Engineer: The target is a PIN domain-containing protein from the Terrabacteria group: MILLMDTHTFIWYVTYDSKLSNPVTKLINDENNQIFLSIASIWEMGIKQSLGKLRFNLPLEMFITQQLNNNDFNVLDIKISHISVISQLPLHHRDPFDRMLIAQAIAENLPILSADTIFDAYPIQRLW

The starting nanobody is: EVQLVESGGGLVQPGGSLRLSCAASGFIIEKGPMSWVRQAPGKGLEWIGRIRREDYIKYNPSLKSLVTISRDNSKNTLYLQMNSLRAEDTATYYCATVRLEDDILEIKQYWGQGTTVTVSS

Structure prediction before any mutation:
């Protein structure tokens, strides 16, 4: 399968946090699955770091590059088509980063690995 | 408080075998991801593999046939078994982990000091 992680799923996976569900852990660990992290999630982490709401003891770029390589994660870039989808999204979810993830999941027809049940209000498959 | 100490490096002849150890203190290795990484002289870091819970080990495909990662949870120790060693396996070998800490979301990567393996006649 080709799967998109939300930002918390990425953080919980790479830090082995117990908040990550067992089904999602198995999906990410399955070598037959191709796992994507959105550039929007990387952008969110950068914003949170600048606000003091997320801290790292190494440069963010170094952390991200290492984790993408160590786990064979791919980056999903933002396209104009993704932005077009956002303009038409109902306002069930208001977080701009999560709205981009929803838009990318719709536009690219990708299941999303997320604990956020608000995603179920949209025409996407959420796995948890 | 978190400390990782690698050991078991040394001089070994081509075709030989070596087992490296990584002793952890300040956290329980069973509950976190553990990785082995190496750096050859004048080169960048090369990921070797990582272990999560005992069912989930992933290796660098180019090294998969040469290495085995294991751990002993009772000793809080990670191992790297290396076989059929070649000159290009000469490197400093590190273990590493990543932890989520504090009620402010803080991600910390921890490394050991490294242990040097030299493969030479």
């Amino acid at each position: 399968m080709i799967l998109l992680m939300d930002t918390h799923t990425f953080i919980w996976y790479v830090t082995y946090d117990s908040k990550l569900s067992n089904p999602v852990t198995k999906l990410i660990n399955d070598e037959n699955n191709q796992i994507f992290l959105s550039i929007a999630s990387i952008w969110e982490m950068g914003i949170k770091q600048s606000l003091g709401k997320l801290r790292f003891n190494l440069p963010l770029e170094m952390f991200i590059t290492q984790q993408l390589n160590n786990n064979d994660f791919n980056v999903l870039d933002i396209k104009i088509s993704h932005i077009s989808v956002i303009s038409q999204l109902p306002l069930h979810h208001r977080d701009p980063f999560d709205r981009m993830l929803i838009a990318q999941a719709i536009a690219e027809n990708l299941p999303i690995l997320s604990a956020d049940t608000i995603f179920d209000a949209y025409p996407i498959q959420r796995l948890w | 408080e978190v400390q990782l100490v690698e050991s078991g490096g040394g001089l070994v002849q081509p075709g030989g075998s070596l087992r490296l150890s990584c002793a952890a203190s300040g956290f329980i290795i069973e509950k976190g991801p553990m990785s082995w990484v190496r750096q050859a002289p004048g080169k960048g870091l090369e990921w070797i593999g990582r272990i999560r819970r005992e069912d989930y080990i992933k290796y660098n495909p180019s090294l998969k046939s040469l290495v085995t990662i294991s751990r002993d949870n009772s000793k809080n120790t990670l191992y790297l078994q290396m076989n059929s060693l070649r000159a290009e396996d000469t490197a400093t070998y590190y273990c590493a982990t990543v932890r989520l800490e504090d009620d402010i979301l803080e991600i910390k990567q921890y490394w050991g000091q490294g242990t040097t393996v030299t493969v030479s006649s």

Analyst: All structures and effects on binding here are a model's predictions, presumably reasonable but not measured.

Engineer: In the first round, does binding get worse or better with the binder replacements Glu30 to Asp, Leu100 to Phe and Ile107 to Leu?

Analyst: Worse, the model predicts. Binder Glu30 has no steady contact, but in CDR3, Leu100 rests on target Ile11, Thr15 and Asp17, and Ile107 sits among target Ile11, Thr15, Leu54, Phe56 and Phe63. Reshaping both may spoil the fit to this largely hydrophobic patch, though the variant cannot be placed reliably.

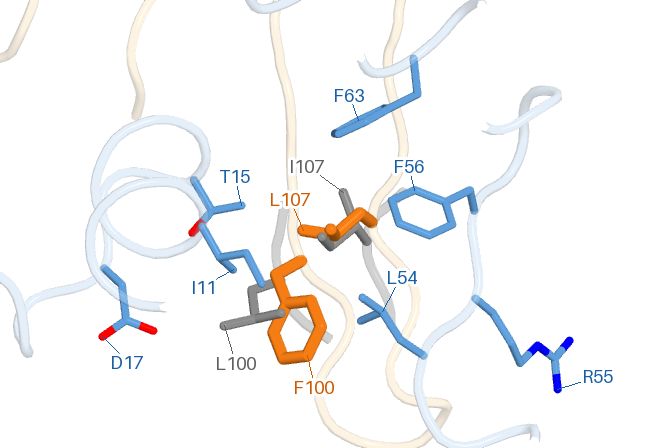
Binder Ile107 to Leu and Leu100 to Phe near target Ile11, Thr15 and Phe63, with old side chains gray, new ones orange and target residues blue. The close-ups each come from a single predicted structure, whose polar contacts are dashed; the text goes by what most predictions agree on, which may be fewer bonds.

Engineer: Does Ile107 to Leu alone cost us anything in binding?

Analyst: Yes, predicted binding drops. Leucine keeps the backbone hydrogen bonds to target Arg55 and Asn57 but loses target Thr15. The two side chains are the same size, so the position of the branch probably matters.

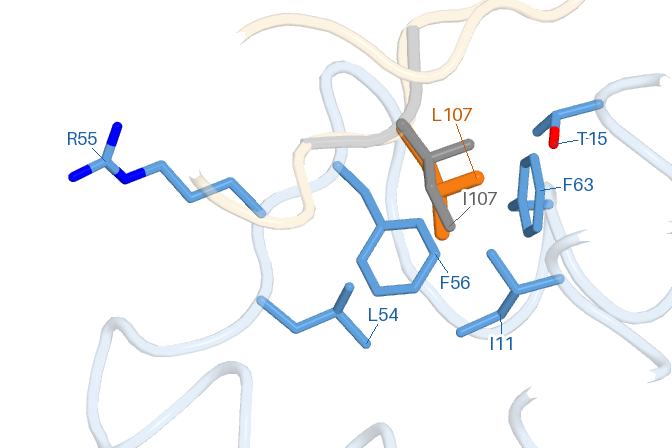
Binder Ile107 to Leu among target Ile11, Thr15, Leu54, Phe56 and Phe63.

Engineer: Is binding impaired by Leu105 to Met?

Analyst: Not at all; it's predicted to be enhanced. This CDR3 residue keeps its backbone hydrogen bond with target Arg55 and now also lies against target Lys53, perhaps because methionine is longer and more flexible. Although binder Lys58 loses its packing against target Asp72, this becomes the running best.

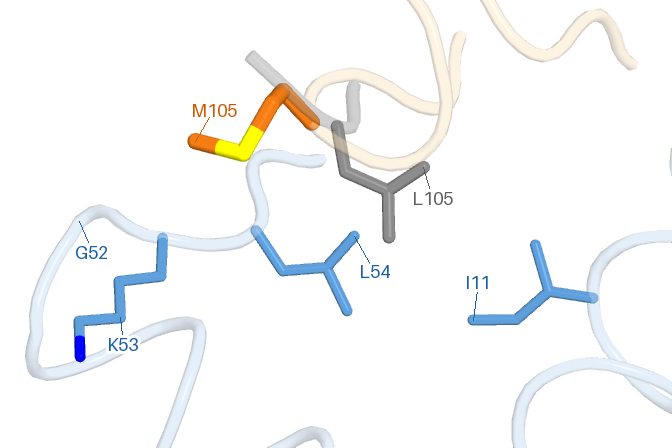
Binder Leu105 to Met near target Lys53 and Leu54.

Engineer: Can Gly32 to Arg with Ser35 to Asn be regarded as beneficial for engaging the target?

Analyst: No, the pair is computed to be inconsequential. In CDR1, position 32 only grazes target Tyr16 either way, and position 35 gives up a faint contact with target Asn70. Both seem peripheral, and neither replacement is kept.

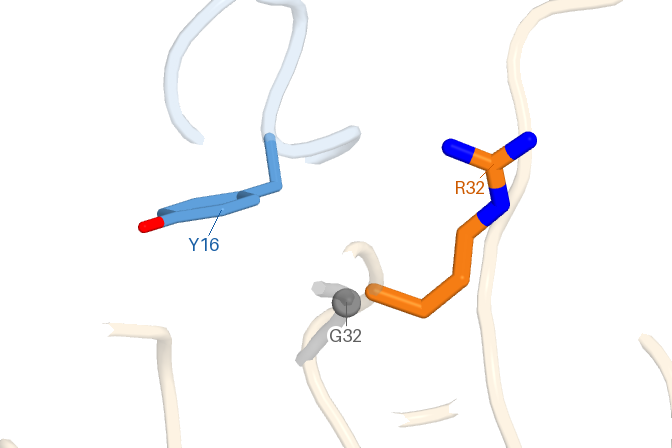
Binder Gly32 to Arg beside target Tyr16.

Engineer: Does binding get worse or better with Leu100 to Trp and Ile107 to Gln?

Analyst: Far worse, by prediction, with no dependable bound arrangement. Glutamine would bring a polar amide to the hydrophobic patch around target Phe56 and Phe63, while tryptophan may crowd target Ile11 and Thr15. Either could be responsible.

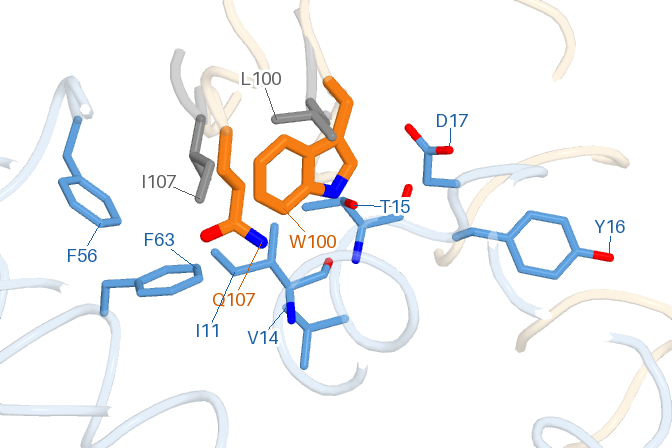
Binder Ile107 to Gln and Leu100 to Trp, laid onto the earlier design's pose, near target Ile11, Thr15, Phe56 and Phe63.

Engineer: Do Leu100 to Thr and Glu106 to Ala cost us anything?

Analyst: Yes, modelled binding falls. The shorter threonine keeps target Thr15 but loses Ile11 and Asp17. Alanine hardly reaches target Arg55, where glutamate offers both packing and an opposite charge. Both CDR3 losses plausibly contribute.

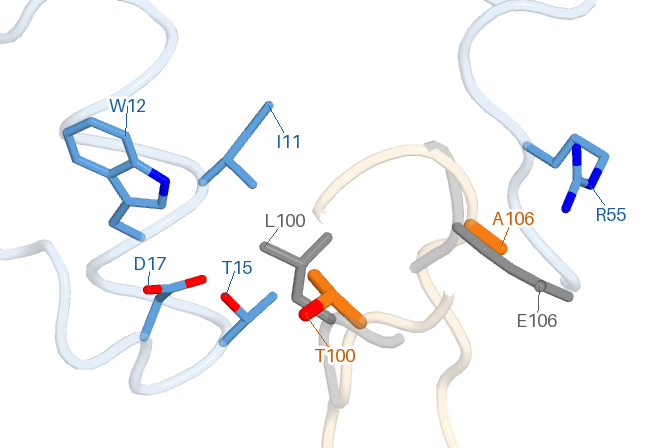
Binder Leu100 to Thr and Glu106 to Ala near target Ile11, Thr15, Asp17 and Arg55.

Engineer: Is binding impaired by Pro33 to Val, Arg52 to Ile and Leu100 to Thr?

Analyst: Yes, impaired in the prediction. Binder position 33 stays against target Tyr16. In CDR2, Ile52 also keeps that contact but loses arginine's packing and hydrogen bond with target Tyr13. Binder Thr100 again holds only target Thr15, and binder Ile107 slips off target Ile11. New CDR2 contacts with target Thr25, Lys26 and Asn29 apparently don't compensate.

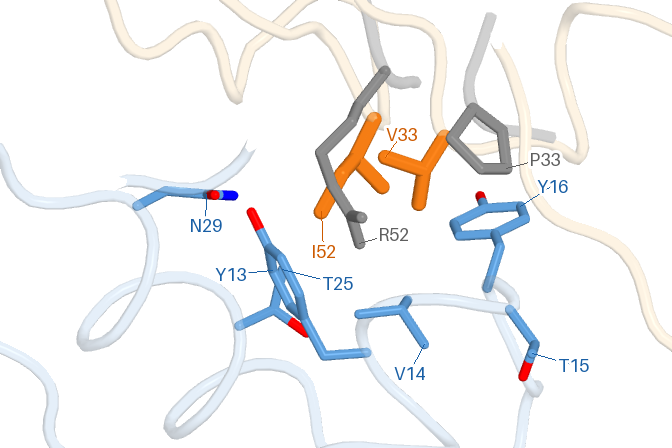
Binder Arg52 to Ile and Pro33 to Val near target Tyr13 and Tyr16.

Engineer: Can Val98 to Ile be regarded as beneficial?

Analyst: Yes, it is predicted to be beneficial. This CDR3 valine only brushes target Val14, Thr15, Phe63 and Gln67, whereas isoleucine settles against Phe63, its extra carbon probably filling a gap. Binder Trp47 loses a hydrogen bond to target Asn70, and binder Leu100 leaves target Asp17, while binder Asp102 gains a salt bridge to target Lys19 but nears the like-charged Asp17. Ile98 joins Met105 in the running best.

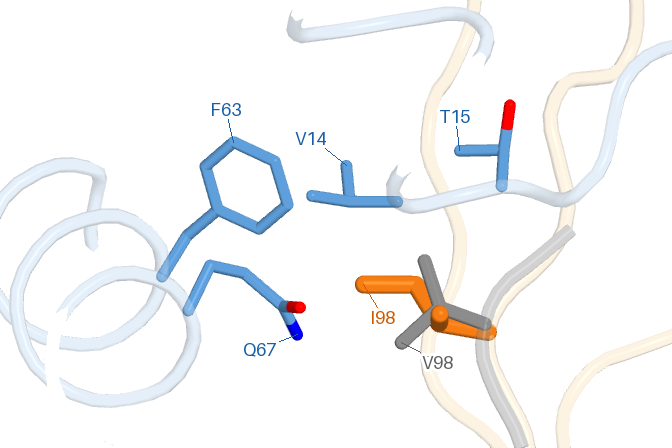
Binder Val98 to Ile near target Val14, Thr15, Phe63 and Gln67.

Engineer: Does binding get worse or better with Ile98 to Ser and Leu100 to Lys?

Analyst: Far worse, the model suggests, and it finds no convincing placement. The original side chains cover target Phe63, Ile11 and Thr15. A small polar group and a charged one are presumably poor partners for that surface.

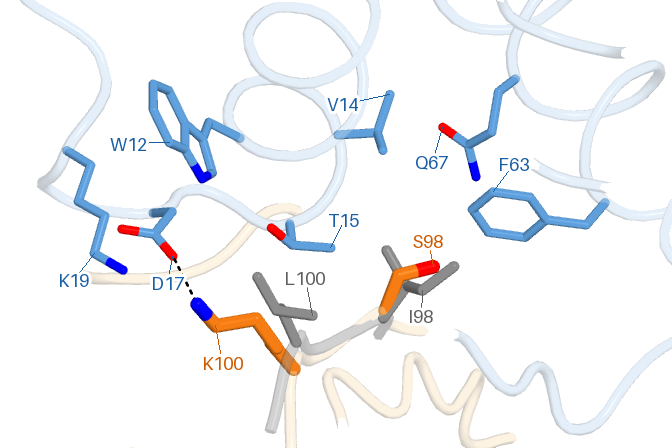
Binder Leu100 to Lys and Ile98 to Ser near target Thr15, Asp17 and Phe63.

Engineer: Do Glu54 to Arg and Leu100 to Glu cost us anything?

Analyst: Yes, binding is expected to weaken. Binder position 54 merely trades a glancing contact with target Tyr16 for one with Asn22. Binder Glu100 loses target Ile11 and puts negative charge near target Asp17, which may be unfavorable. The salt bridge from binder Asp102 to target Lys19 also disappears.

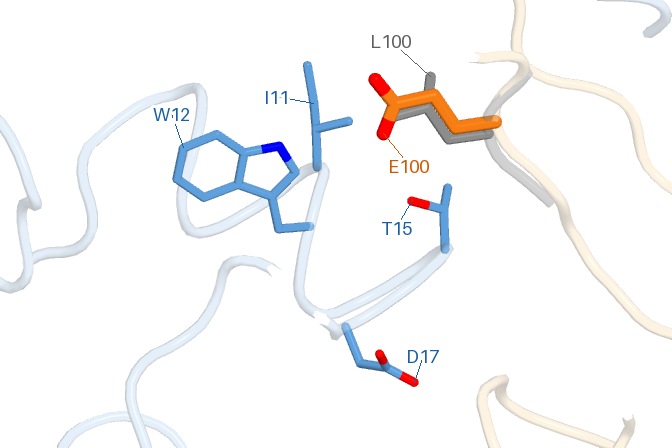
Binder Leu100 to Glu near target Ile11, Thr15 and Asp17.

Engineer: Is binding impaired by Ile98 to Val and Gln109 to Glu?

Analyst: Yes, it's predicted to be impaired. Valine still meets target Phe63 here, but it undoes an earlier gain. Binder Glu109 keeps its contacts with target Asn57 and Leu58 yet loses the hydrogen bond to target Gln66, possibly because glutamate lacks the amide's donor.

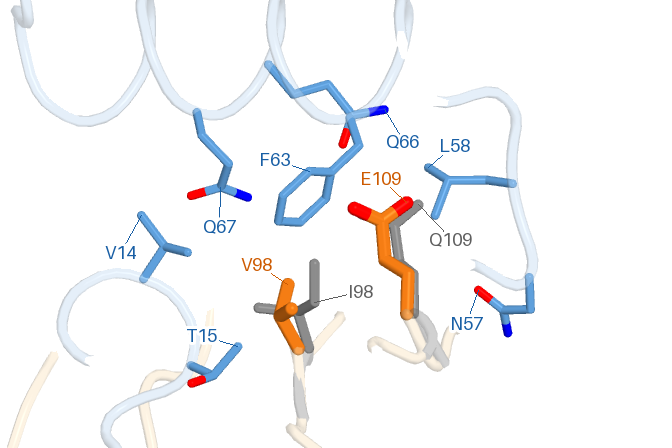
Binder Gln109 to Glu and Ile98 to Val near target Asn57, Leu58, Phe63 and Gln66.

Engineer: Can Ile107 to Thr be regarded as beneficial?

Analyst: No, it is computed to be severely detrimental. Threonine adds a hydrogen bond to the backbone of target Arg55 but loses target Ile11, Leu54 and Phe63, plus the backbone bond with Asn57. Binder Ile98 also comes off target Phe63. So large an effect from one replacement suggests that Ile107 anchors the loop.

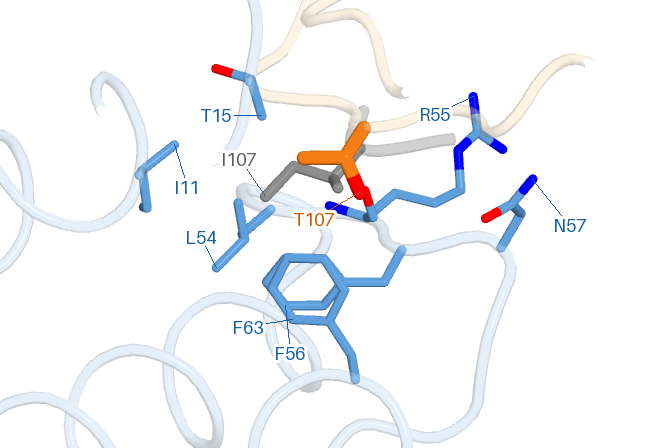
Binder Ile107 to Thr among target Ile11, Leu54, Arg55, Phe56 and Phe63.

Engineer: Does binding get worse or better with Glu106 to Asp?

Analyst: Worse, according to the model. Both acids lie against target Arg55 and form a salt bridge with it, so the local contacts don't explain the drop. Binder Asp102 does lose its salt bridge to target Lys19, which might reflect a shifted loop.

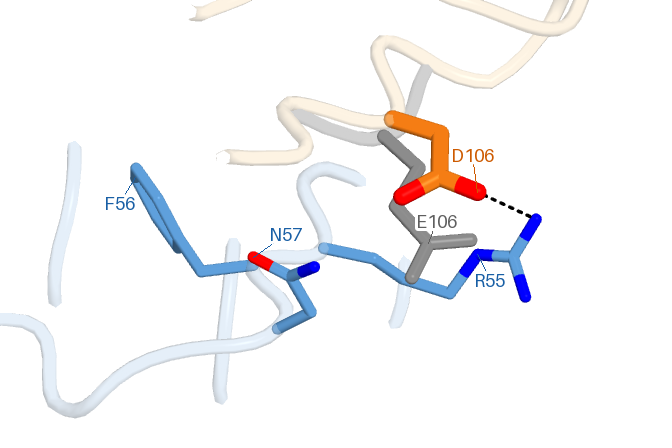
Binder Glu106 to Asp beside target Arg55, Phe56 and Asn57.

Engineer: Do Arg53 to Asn and Tyr56 to Ser cost us anything?

Analyst: No, the design gains predicted binding. In CDR2, Arg53 leans on target Tyr16 and hydrogen-bonds to it through the backbone, while Tyr56 rests on target Asn29. Their smaller successors only skim the surface, and binder Pro33 loses target Tyr16 too. The contacts don't account for the gain, but both replacements enter the running best.

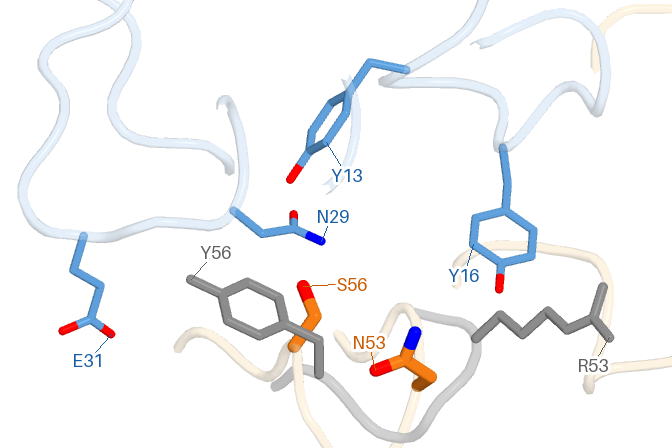
Binder Tyr56 to Ser and Arg53 to Asn near target Tyr13, Tyr16 and Asn29.

Engineer: Is binding impaired by Lys108 to Arg?

Analyst: No, it's preserved in the model. Either long, positive side chain lies against target Asn57, so they seem interchangeable at this CDR3 position. The running best keeps lysine.

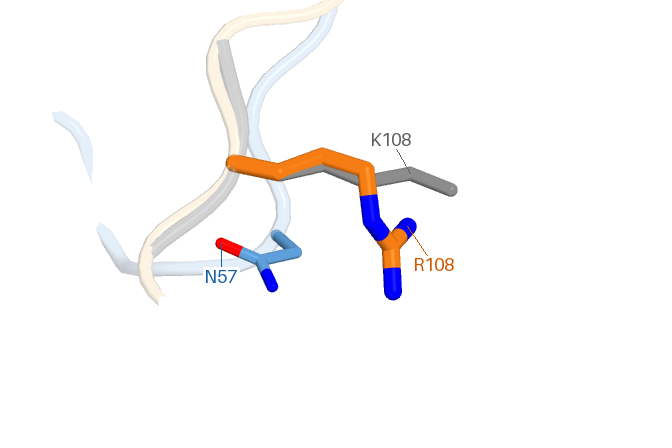
Binder Lys108 to Arg beside target Asn57.

Engineer: Can Ile98 to Thr, Leu100 to Gly and Asp102 to Thr be regarded as beneficial?

Analyst: No, together they are predicted to be detrimental. Binder Thr98 trades packing against target Phe63 for a hydrogen bond to Gln67, and glycine has no side chain to cover target Ile11 and Thr15. Binder Thr102 gives up a salt bridge but touches target Trp12 and hydrogen-bonds to Asp17 and Lys19. Binder Lys58 also loses its salt bridge to target Asp72. The new hydrogen bonds apparently cannot repay these losses.

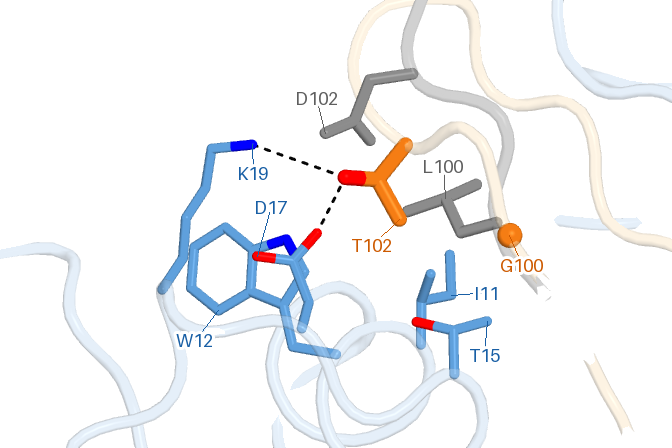
Binder Asp102 to Thr and Leu100 to Gly near target Trp12, Thr15, Asp17 and Lys19.

Engineer: Does binding get worse or better with Pro33 to Leu, Arg52 to Tyr and Lys58 to Arg?

Analyst: Better, the model predicts. Binder position 33 moves from target Thr15 to Val14. Binder Tyr52 loses arginine's hydrogen bond to target Tyr13, but spreads across Tyr13, Tyr16, Thr25 and Asn29. Binder Arg58 preserves the contact with target Asn71 and the salt bridge to Asp72. Binder Glu30 and Lys31 now engage target Tyr16, although binder Leu100 leaves target Ile11. Broader packing may explain the gain, but this round isolates no single replacement. All three carry forward.

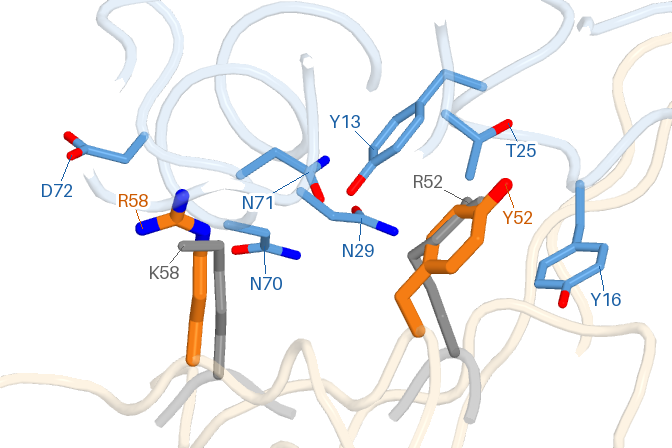
Binder Arg52 to Tyr and Lys58 to Arg near target Tyr13, Tyr16, Thr25, Asn29, Asn71 and Asp72.

Engineer: Do Arg58 to Thr and Leu100 to Gln cost us anything?

Analyst: Yes, a great deal of predicted binding is lost. Short, neutral threonine keeps neither the contact with target Asn71 nor the salt bridge to Asp72. Binder Gln100 still meets target Thr15, but binder Asp102 parts from target Lys19. Losing these charge pairs may be the cause, though polarity at position 100 could also matter.

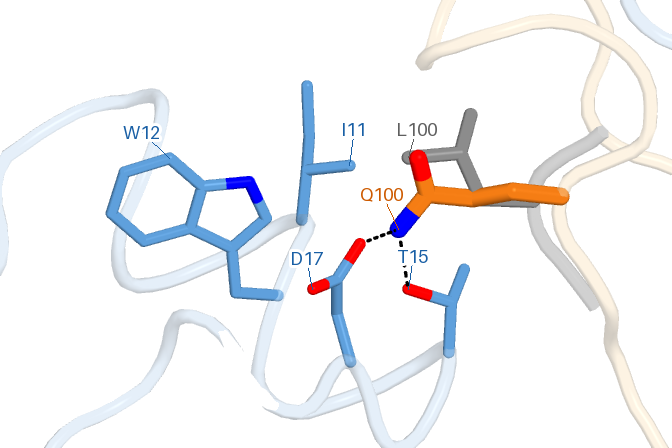
Binder Leu100 to Gln near target Ile11, Trp12, Thr15 and Asp17.

Engineer: Which design is best overall?

Analyst: The one combining Pro33 to Leu, Arg52 to Tyr, Arg53 to Asn, Tyr56 to Ser, Lys58 to Arg, Val98 to Ile and Leu105 to Met. Its interface is confidently modelled, and it is predicted to bind far better than the start: EVQLVESGGGLVQPGGSLRLSCAASGFIIEKGLMSWVRQAPGKGLEWIGRIYNEDSIRYNPSLKSLVTISRDNSKNTLYLQMNSLRAEDTATYYCATIRLEDDIMEIKQYWGQGTTVTVSS

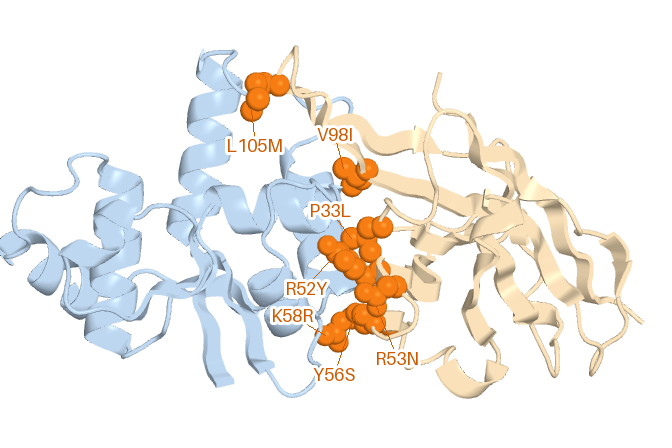
The whole final complex, with the target pale blue, the binder pale orange and side chains that differ from the start as orange spheres.

Engineer: What does this target want from a binder?

Analyst: The predictions favor a closely fitted, hydrophobic CDR3. That means isoleucine at 107 among target Ile11, Thr15, Leu54, Phe56 and Phe63, isoleucine at 98 against target Phe63, and methionine at 105, with the loop's backbone bonded to target Arg55 and Asn57. They also favor keeping binder Glu106 beside target Arg55 and, less certainly, binder Gln109 for target Gln66.

Outside CDR3, the evidence comes from combined replacements. It supports leucine at binder position 33, tyrosine at 52 against target Tyr13 and Tyr16, smaller polar residues at binder positions 53 and 56, and a long positive side chain at 58 facing target Asp72.

The predictions argue against reshaping binder Ile107 or making it polar, shortening Glu106, and putting small or polar residues at 98. Leucine also looks safest at 100: every variant that replaces it fares worse, although none changes it alone.